Engineer: What is the target?

Analyst: It is a GreA/GreB C-terminal domain-containing protein from an unclassified Elusimicrobiota bacterium, possibly just one domain of it. The site combines strands, short helices and loops, with hydrophobic patches flanked by basic side chains.

Engineer: The target sequence is MSRAFVKEDTDDAGEPVKRQASGRPNYVTPAGLEALRAKASELTWRRAELVSKQRLDEPRGFDLRQAELDLEYYEAQLKRAILVDNRGLQATDVRFGATVQVREQDGAAREYIIVGEDEADPAAGKLNWGSPLAAALLGASAGARVALQRKGGAVQLEIISVSYPGAQPESGNLP

The starting minibinder, 65 residues long, is MEFKEVEDLTEKQKDETFDIIYEMAGVPNEEQKKEYRKEFLASPKGRETLLKVANQNLDEILKAQ

Computed backbone of the complex, before any changes:
């Protein structure tokens, strides 16, 4: 197969990117564990597809090398995963897996969900438990004010509420 | 009023938006931030996330001249 050089293709993009895990424990929520398994399965399938297209007389393509590095990462994360299942927990302090309603210094209410490092999603409010923001929230209780160090100095955050998936909407009252 | 494309943000506005993203994702140092930003801007999903975060924090991002 011959094609003109195309900058949009990843074949000439240089070295594949190797993901790096943190040095922290790999705590995962139940949803996060399933997502890691789904990602490893997706990459296993992707790699098999790319292998089927790889010519024996050519060097491995960028996409294949990238898929192999990604699969290695997610398989390693699965191996070291520590499931923390706090669903249904009736607690008012912030622990792994909590949904935390916070009043920011600008007066806005924000919702953060404390999750594992591979589950972080800033647009969805999913906060890496190892981040400075999570560290400021973890261990604090509803009604507390906590300090977070930022570039402009310490800011104060007020914890409005703490809940866990699967708890009753009547907080603190689940059988 | 919201940003529709990544190109609607100034470089300072992108910087502020990425600071929020780094904080939530737990990106610890400047070298990793540079790689994270590069990957984000290179992918359609990353660009979509950047826009969503910027629009969710519009008042703060607009203050970044």
């Amino acid at each position: 197969m011959s094609r003109a050089f195309v900058k949009e293709d990843t074949d000439d993009a240089g070295e594949p990117v190797k993901r790096q895990a943190s040095g922290r424990p790999n705590y995962v929520t139940p949803a996060g564990l399933e997502a890691l398994r789904a990602k490893a399965s997706e990459l296993t399938w992707r790699r098999a597809e790319l292998v089927s297209k790889q010519r024996l007389d050519e060097p491995r393509g960028f996409d294949l090398r990238q898929a192999e590095l990604d699969l290695e990462y997610y398989e390693a994360q699965l191996k070291r995963a520590i499931l923390v299942d706090n669903r249904g927990l009736q607690a008012t302090d912030v622990r792994f897996g909590a949904t935390v309603q916070v009043r920011e210094q600008d007066g806005a209410a924000r919702e953060y969900i404390i999750v594992g490092e591979d589950e972080a999603d800033p647009a969805a409010g999913k906060l890496n438990w190892g981040s400075p923001l999570a560290a400021a929230l973890l261990g604090a209780s509803a009604g507390a004010r906590v300090a977070l160090q930022r570039k402009g100095g310490a800011v104060q955050l007020e914890i409005i509420s703490v809940s866990y998936p699967g708890a009753q909407p009547e907080s603190g009252n689940l059988p | 009023m919201e940003f529709k494309e990544v190109e609607d943000l100034t470089e300072k506005q992108k910087d502020e938006t990425f600071d929020i993203i780094y904080e939530m994702a737990g990106v610890p140092n400047e070298e990793q931030k540079k790689e994270y930003r590069k990957e984000f801007l290179a992918s359609p999903k990353g660009r979509e996330t950047l826009l969503k975060v910027a629009n969710q924090n519009l008042d703060e991002i607009l203050k970044a001249q």

How do they meet?

Analyst: The structures and all changes in binding described here are predictions, not measurements. On binder helix 1, Met24 nestles against target Tyr112, Pro122, Gly125 and Leu127, while Asp19 and Glu23 form salt bridges with target Lys151 and Arg150. Helix 3 covers target Pro122 and Ala123. Each step is compared with the parent, the best design so far.

Engineer: What do Q32E and V53L do?

Analyst: Predicted binding is essentially unchanged, so the parent stays. Binder Val53 rests on target Pro122 and Ala123, whereas the longer leucine finds no stable contact. Binder Glu32 lies against target Arg19 and hydrogen-bonds to the backbone of target Gln20, which Gln32 only grazed. The binder shifts, and gains and losses may cancel.

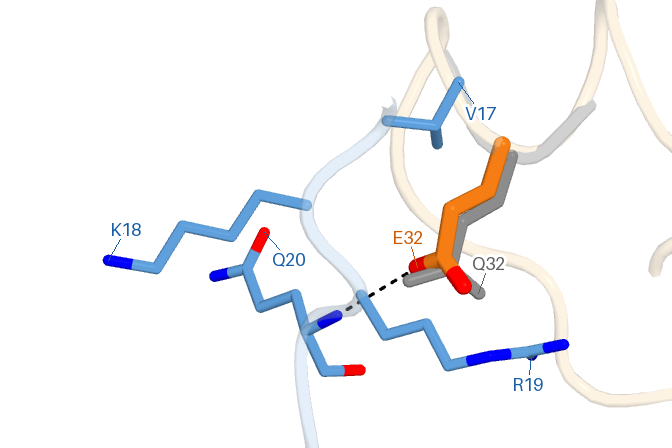
Q32E near target Arg19 and Gln20, with the old binder overlaid on the new pose, the old side chain gray, the new one orange and target residues blue. Throughout, dashed lines are the polar contacts of just the one model drawn; the text follows the consensus of the predictions, so the two can differ.

Engineer: And E23T with K52H?

Analyst: The pair is predicted to diminish binding and is dropped. No reliable bound arrangement emerges. In the parent, binder Glu23 touches target Leu133 and pairs with Arg150, while binder Lys52 leans on target Ala123. Threonine is short and neutral, so it cannot make that salt bridge, though either edit could be responsible.

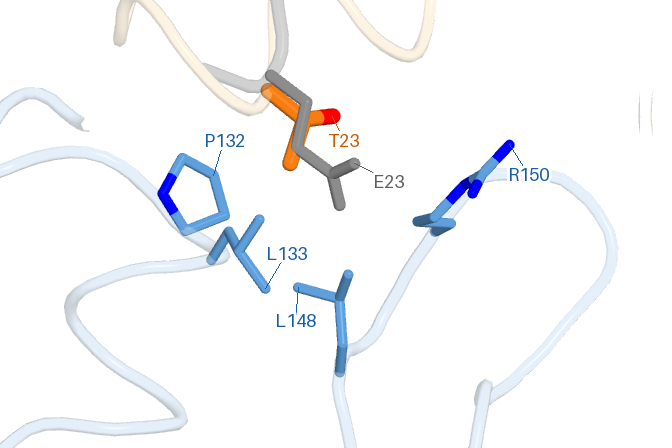
E23T beside target Leu133 and Arg150.

Engineer: What about G26D and N57R?

Analyst: They are predicted to boost binding greatly, making this the new parent. Binder Gly26 only brushed target Asn128 and Ser131; aspartate sits against both and forms a salt bridge with target Arg24. Binder Arg57 trades asparagine's hydrogen bond to target Arg110 for a close approach of like charges. However, the binder moves and its Glu60 pairs with Arg110, which may offset the repulsion.

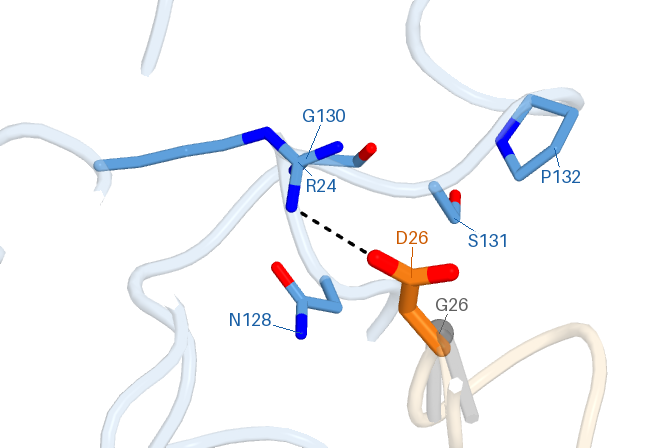
G26D among target Arg24, Asn128 and Ser131.

Engineer: Suppose we take P28K with R57N.

Analyst: That is predicted to diminish binding sharply, and the parent stands. Binder Pro28 has no stable target contact, and removing Arg57 should ease repulsion from target Arg110, yet the complex becomes uncertain. The contacts don't explain this, although proline may help shape the binder's loop.

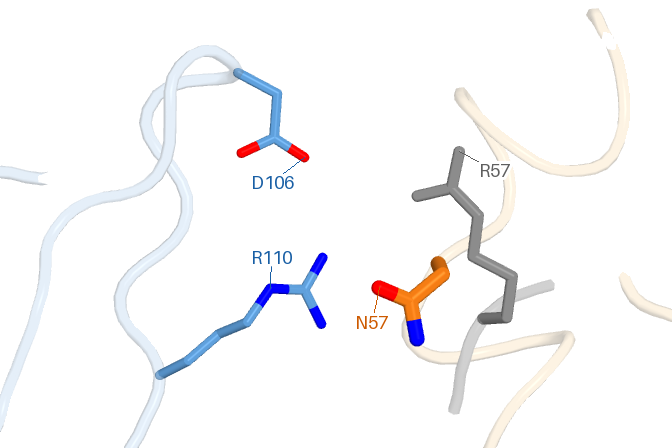
R57N near target Asp106 and Arg110.

Engineer: How do D19W and V53W fare?

Analyst: They are predicted to diminish binding heavily, so neither is kept. The binder has no dependable placement. Tryptophan cannot replace binder Asp19's salt bridge to target Lys151, and it may be too bulky where binder Val53 meets target Pro122 and Ala123.

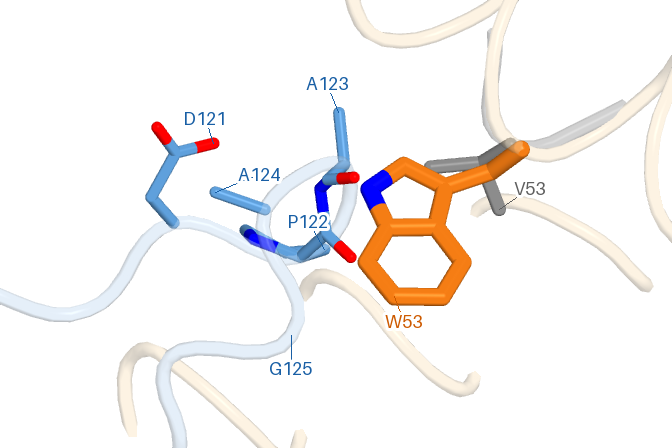
V53W by target Pro122 and Ala123, with the variant overlaid on the earlier pose.

Engineer: And D19Y with E23S?

Analyst: This step is predicted to diminish binding severely and is discarded. It removes the binder's acidic partners for both target Lys151 and Arg150, and no convincing complex forms. That basic loop probably favors negative charge opposite it, which neither tyrosine nor serine supplies.

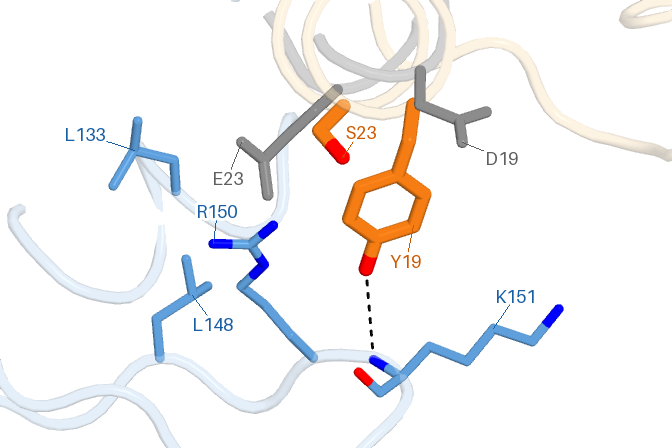
E23S and D19Y facing target Leu133, Arg150 and Lys151.

Engineer: What happens with A25Q and K38H?

Analyst: Together they are predicted to boost binding substantially, and both enter the parent. Binder Ala25 had a backbone hydrogen bond to target Asn128; glutamine instead lies against Pro122. As the binder resettles, its Asp26 leaves target Asn128 and Ser131, while its Glu23 gains backbone hydrogen bonds with target Ser131 and Leu133 and packs against Arg150. That seating may explain the gain. Neither residue at binder position 38 holds a target contact, but an indirect effect is possible.

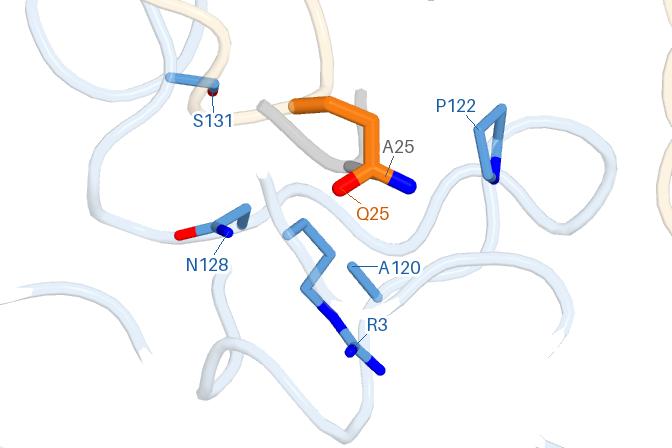
A25Q near target Pro122, Asn128 and Ser131.

Engineer: What of Q25L and D26E?

Analyst: These are predicted to diminish binding steeply, and we keep the parent. Binder Gln25 sat on target Pro122, and binder Asp26 touched target Gly130 while pairing with Arg24. The variant has no trustworthy placement. A branched leucine or a longer acid may fit this turn poorly, but the two effects can't be separated.

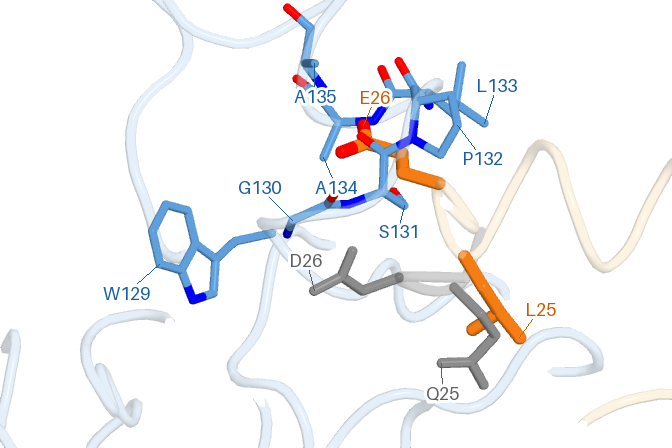
Q25L and D26E near target Gly130, Ser131 and Pro132, with the variant overlaid on the earlier pose.

Engineer: And Q25A combined with P44E?

Analyst: The combination is predicted to diminish binding greatly and is set aside. Binder Ala25 loses glutamine's hold on target Pro122 and only skims Ala120 and Asn128. The binder slips, and its Glu23 loses the backbone bonds to target Ser131 and Leu133. Binder position 44 has no lasting target contact with either side chain, so any effect there is probably indirect.

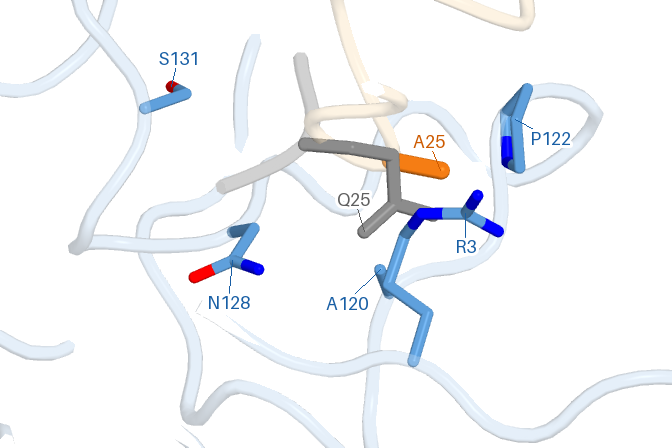
Q25A near target Ala120, Pro122 and Asn128.

Engineer: How about D26E with E60A?

Analyst: They are predicted to diminish binding, so the parent is retained. Binder Glu26 keeps aspartate's salt bridge to target Arg24 and its contact with Gly130, but comes near the like-charged target Glu117. Binder Ala60 gives up the salt bridge to target Arg110. Either the repulsion or the lost pairing could be the cost.

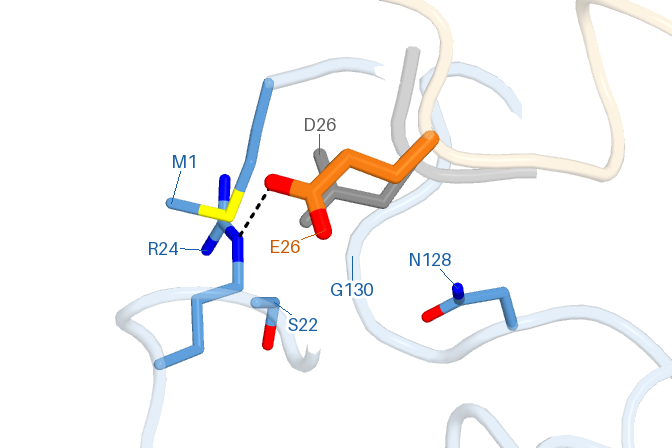
D26E beside target Arg24 and Gly130.

Engineer: What do D26F and P44E give?

Analyst: This pairing is predicted to diminish binding strongly and isn't carried forward. Binder Phe26 forfeits the salt bridge to target Arg24 and merely brushes Asn128, Ser131 and Pro132. In the shifted complex, binder Glu23 loses its backbone bond with target Leu133, and binder Thr49 leaves target Pro122. Binder Glu44 again has no stable target contact, though it may alter the fold.

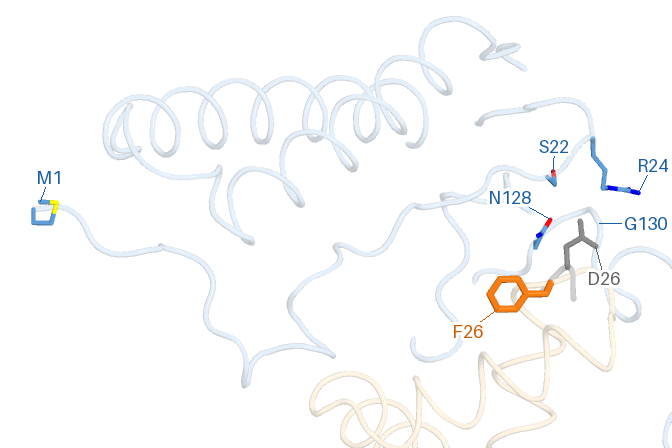
D26F near target Arg24, Asn128 and Gly130.

Engineer: And Y36T with P44G?

Analyst: They are predicted to diminish binding drastically, so the parent stays. Neither binder position holds a target contact before or after, yet the binder moves. The contacts offer no explanation. Tyr36 may support the fold, and Pro44 may stiffen the start of helix 3, which flexible glycine would not.

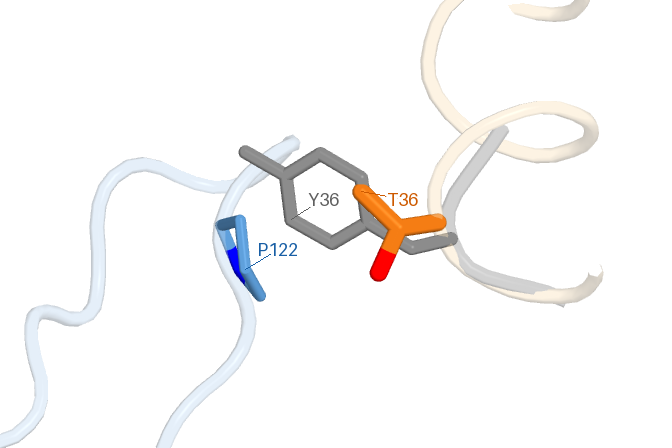
Y36T with target Pro122 shown and the old binder overlaid on the new pose.

Engineer: What about Q25A together with D26F?

Analyst: This step is predicted to boost binding and becomes the parent. Binder Ala25 keeps the contact with target Pro122 and regains its backbone bond to Asn128. Binder Phe26 only grazes target Gly130, Ser131 and Pro132, so the ring itself explains little. The salt bridges from binder positions 26 and 60 vanish, but in the new seating binder Val27 lies against target Arg24 and Gly130, and binder Met24 gains a backbone bond to target Ser131.

Engineer: Didn't both edits appear earlier?

Analyst: Yes, each alongside P44E. That casts suspicion on losing binder Pro44, although Ala25 and Phe26 might also depend on each other.

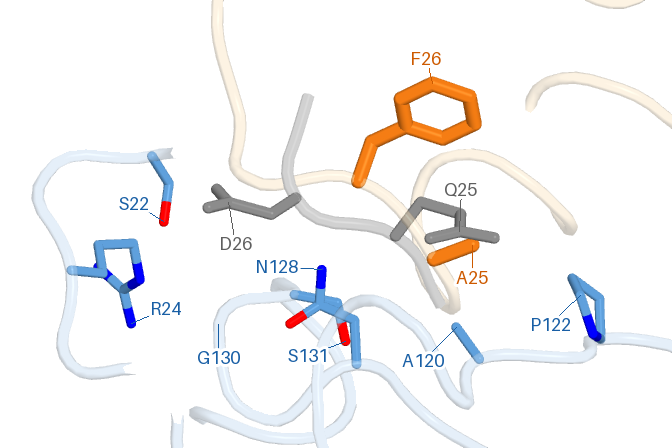
Q25A and D26F among target Arg24, Pro122, Asn128 and Ser131.

Engineer: What do V53L and E60H do?

Analyst: They leave predicted binding about level and aren't adopted. Binder Leu53 just reaches target Pro122, where valine sat against both Pro122 and Ala123. Binder His60 makes no lasting contact, but removes glutamate's like-charge approach to target Asp106. Poorer packing and reduced repulsion may balance.

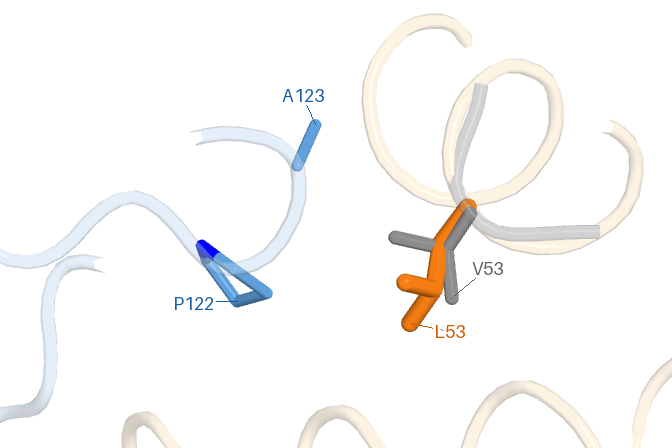
V53L beside target Pro122 and Ala123.

Engineer: And F26G with R57N?

Analyst: Restoring those starting residues is predicted to diminish binding by a wide margin, so the parent holds. Despite its charge, binder Arg57 lies along target Arg110 and hydrogen-bonds to Tyr112; the shorter asparagine hardly reaches Arg110. Binder Gly26, like phenylalanine, makes only glancing contacts, but may loosen the loop. The binder shifts, losing the backbone bonds from its Glu23 to target Leu133 and its Met24 to target Ser131.

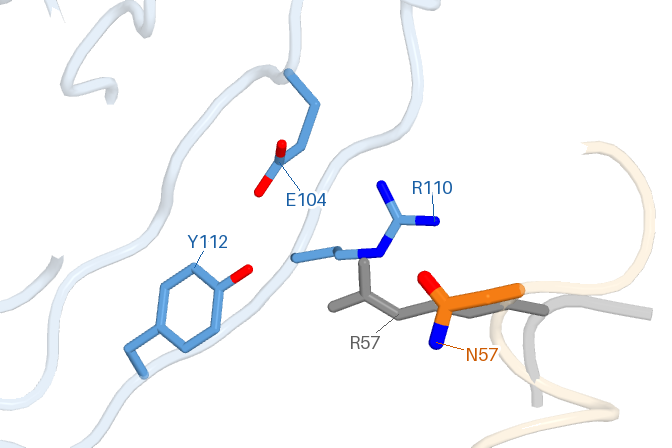
R57N near target Glu104, Arg110 and Tyr112.

Engineer: How do E23Q and R57K compare?

Analyst: They are predicted to diminish binding and are left out. Binder Gln23 preserves the backbone bonds but loses the salt bridge to target Arg150 and the contact with Leu148. Binder Lys57 still faces the positive target Arg110, without arginine's packing or its bond to Tyr112. Binder Glu60 pairs with Arg110 again, apparently not enough to compensate. Glutamate's charge and arginine's flat, hydrogen-bonding tip may both matter.

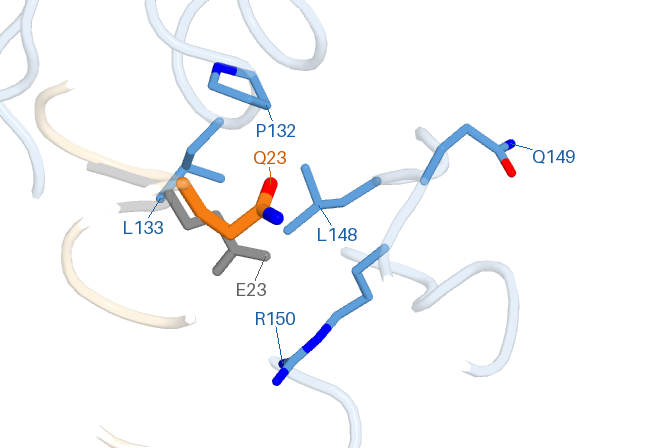
E23Q among target Pro132, Leu133, Leu148 and Arg150.

Engineer: What about M24F and F26P?

Analyst: They are predicted to diminish binding sharply, leaving the parent in place. No credible complex emerges. Binder Met24's flexible chain fits among target Tyr112, Pro122, Gly125 and Leu127, where a rigid ring may not. Binder Phe26 touches little, but proline there could distort the neighboring backbone that bonds to target Asn128 and Ser131.

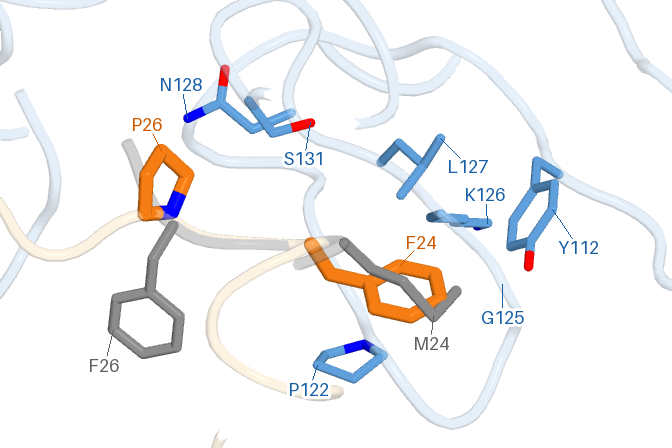
M24F and F26P near target Tyr112, Pro122, Leu127 and Asn128.

Engineer: Which design is best overall?

Analyst: The parent formed by Q25A and D26F, which differs from the start by G26F, K38H and N57R. It is predicted to bind far better than the start, with a confidently modelled interface. Its sequence is MEFKEVEDLTEKQKDETFDIIYEMAFVPNEEQKKEYRHEFLASPKGRETLLKVANQRLDEILKAQ

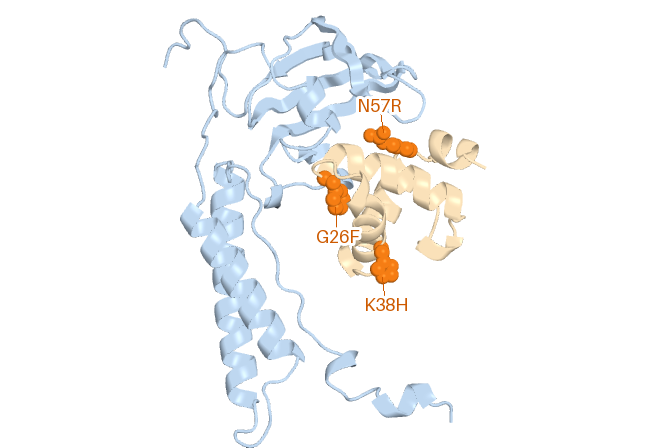
The whole final complex, with the target pale blue, the binder pale orange and side chains that differ from the start as orange spheres.

Engineer: So what does this target want from a binder?

Analyst: Edits came in pairs, so individual preferences are inferred. The predictions favor methionine at binder position 24 in the hydrophobic patch, with the backbone of positions 23 to 25 bonding to target Asn128, Ser131 and Leu133. They favor acids at binder positions 19 and 23, opposite target Lys151 and Arg150, and arginine at 57, reaching target Tyr112. Binder Ile21, Thr49 and Val53 cover target Pro122, and leucine is tolerated at 53. Binder positions 25 and 26 seem to work as a pair, with alanine and phenylalanine doing best, followed by glutamine and aspartate.

The predictions argue against neutralizing those two acids, putting large rings at binder positions 24 or 53, or using glutamate, glycine or proline at 26. They also favor leaving binder Pro28, Tyr36 and Pro44 alone, since residues with little target contact may still shape the interface.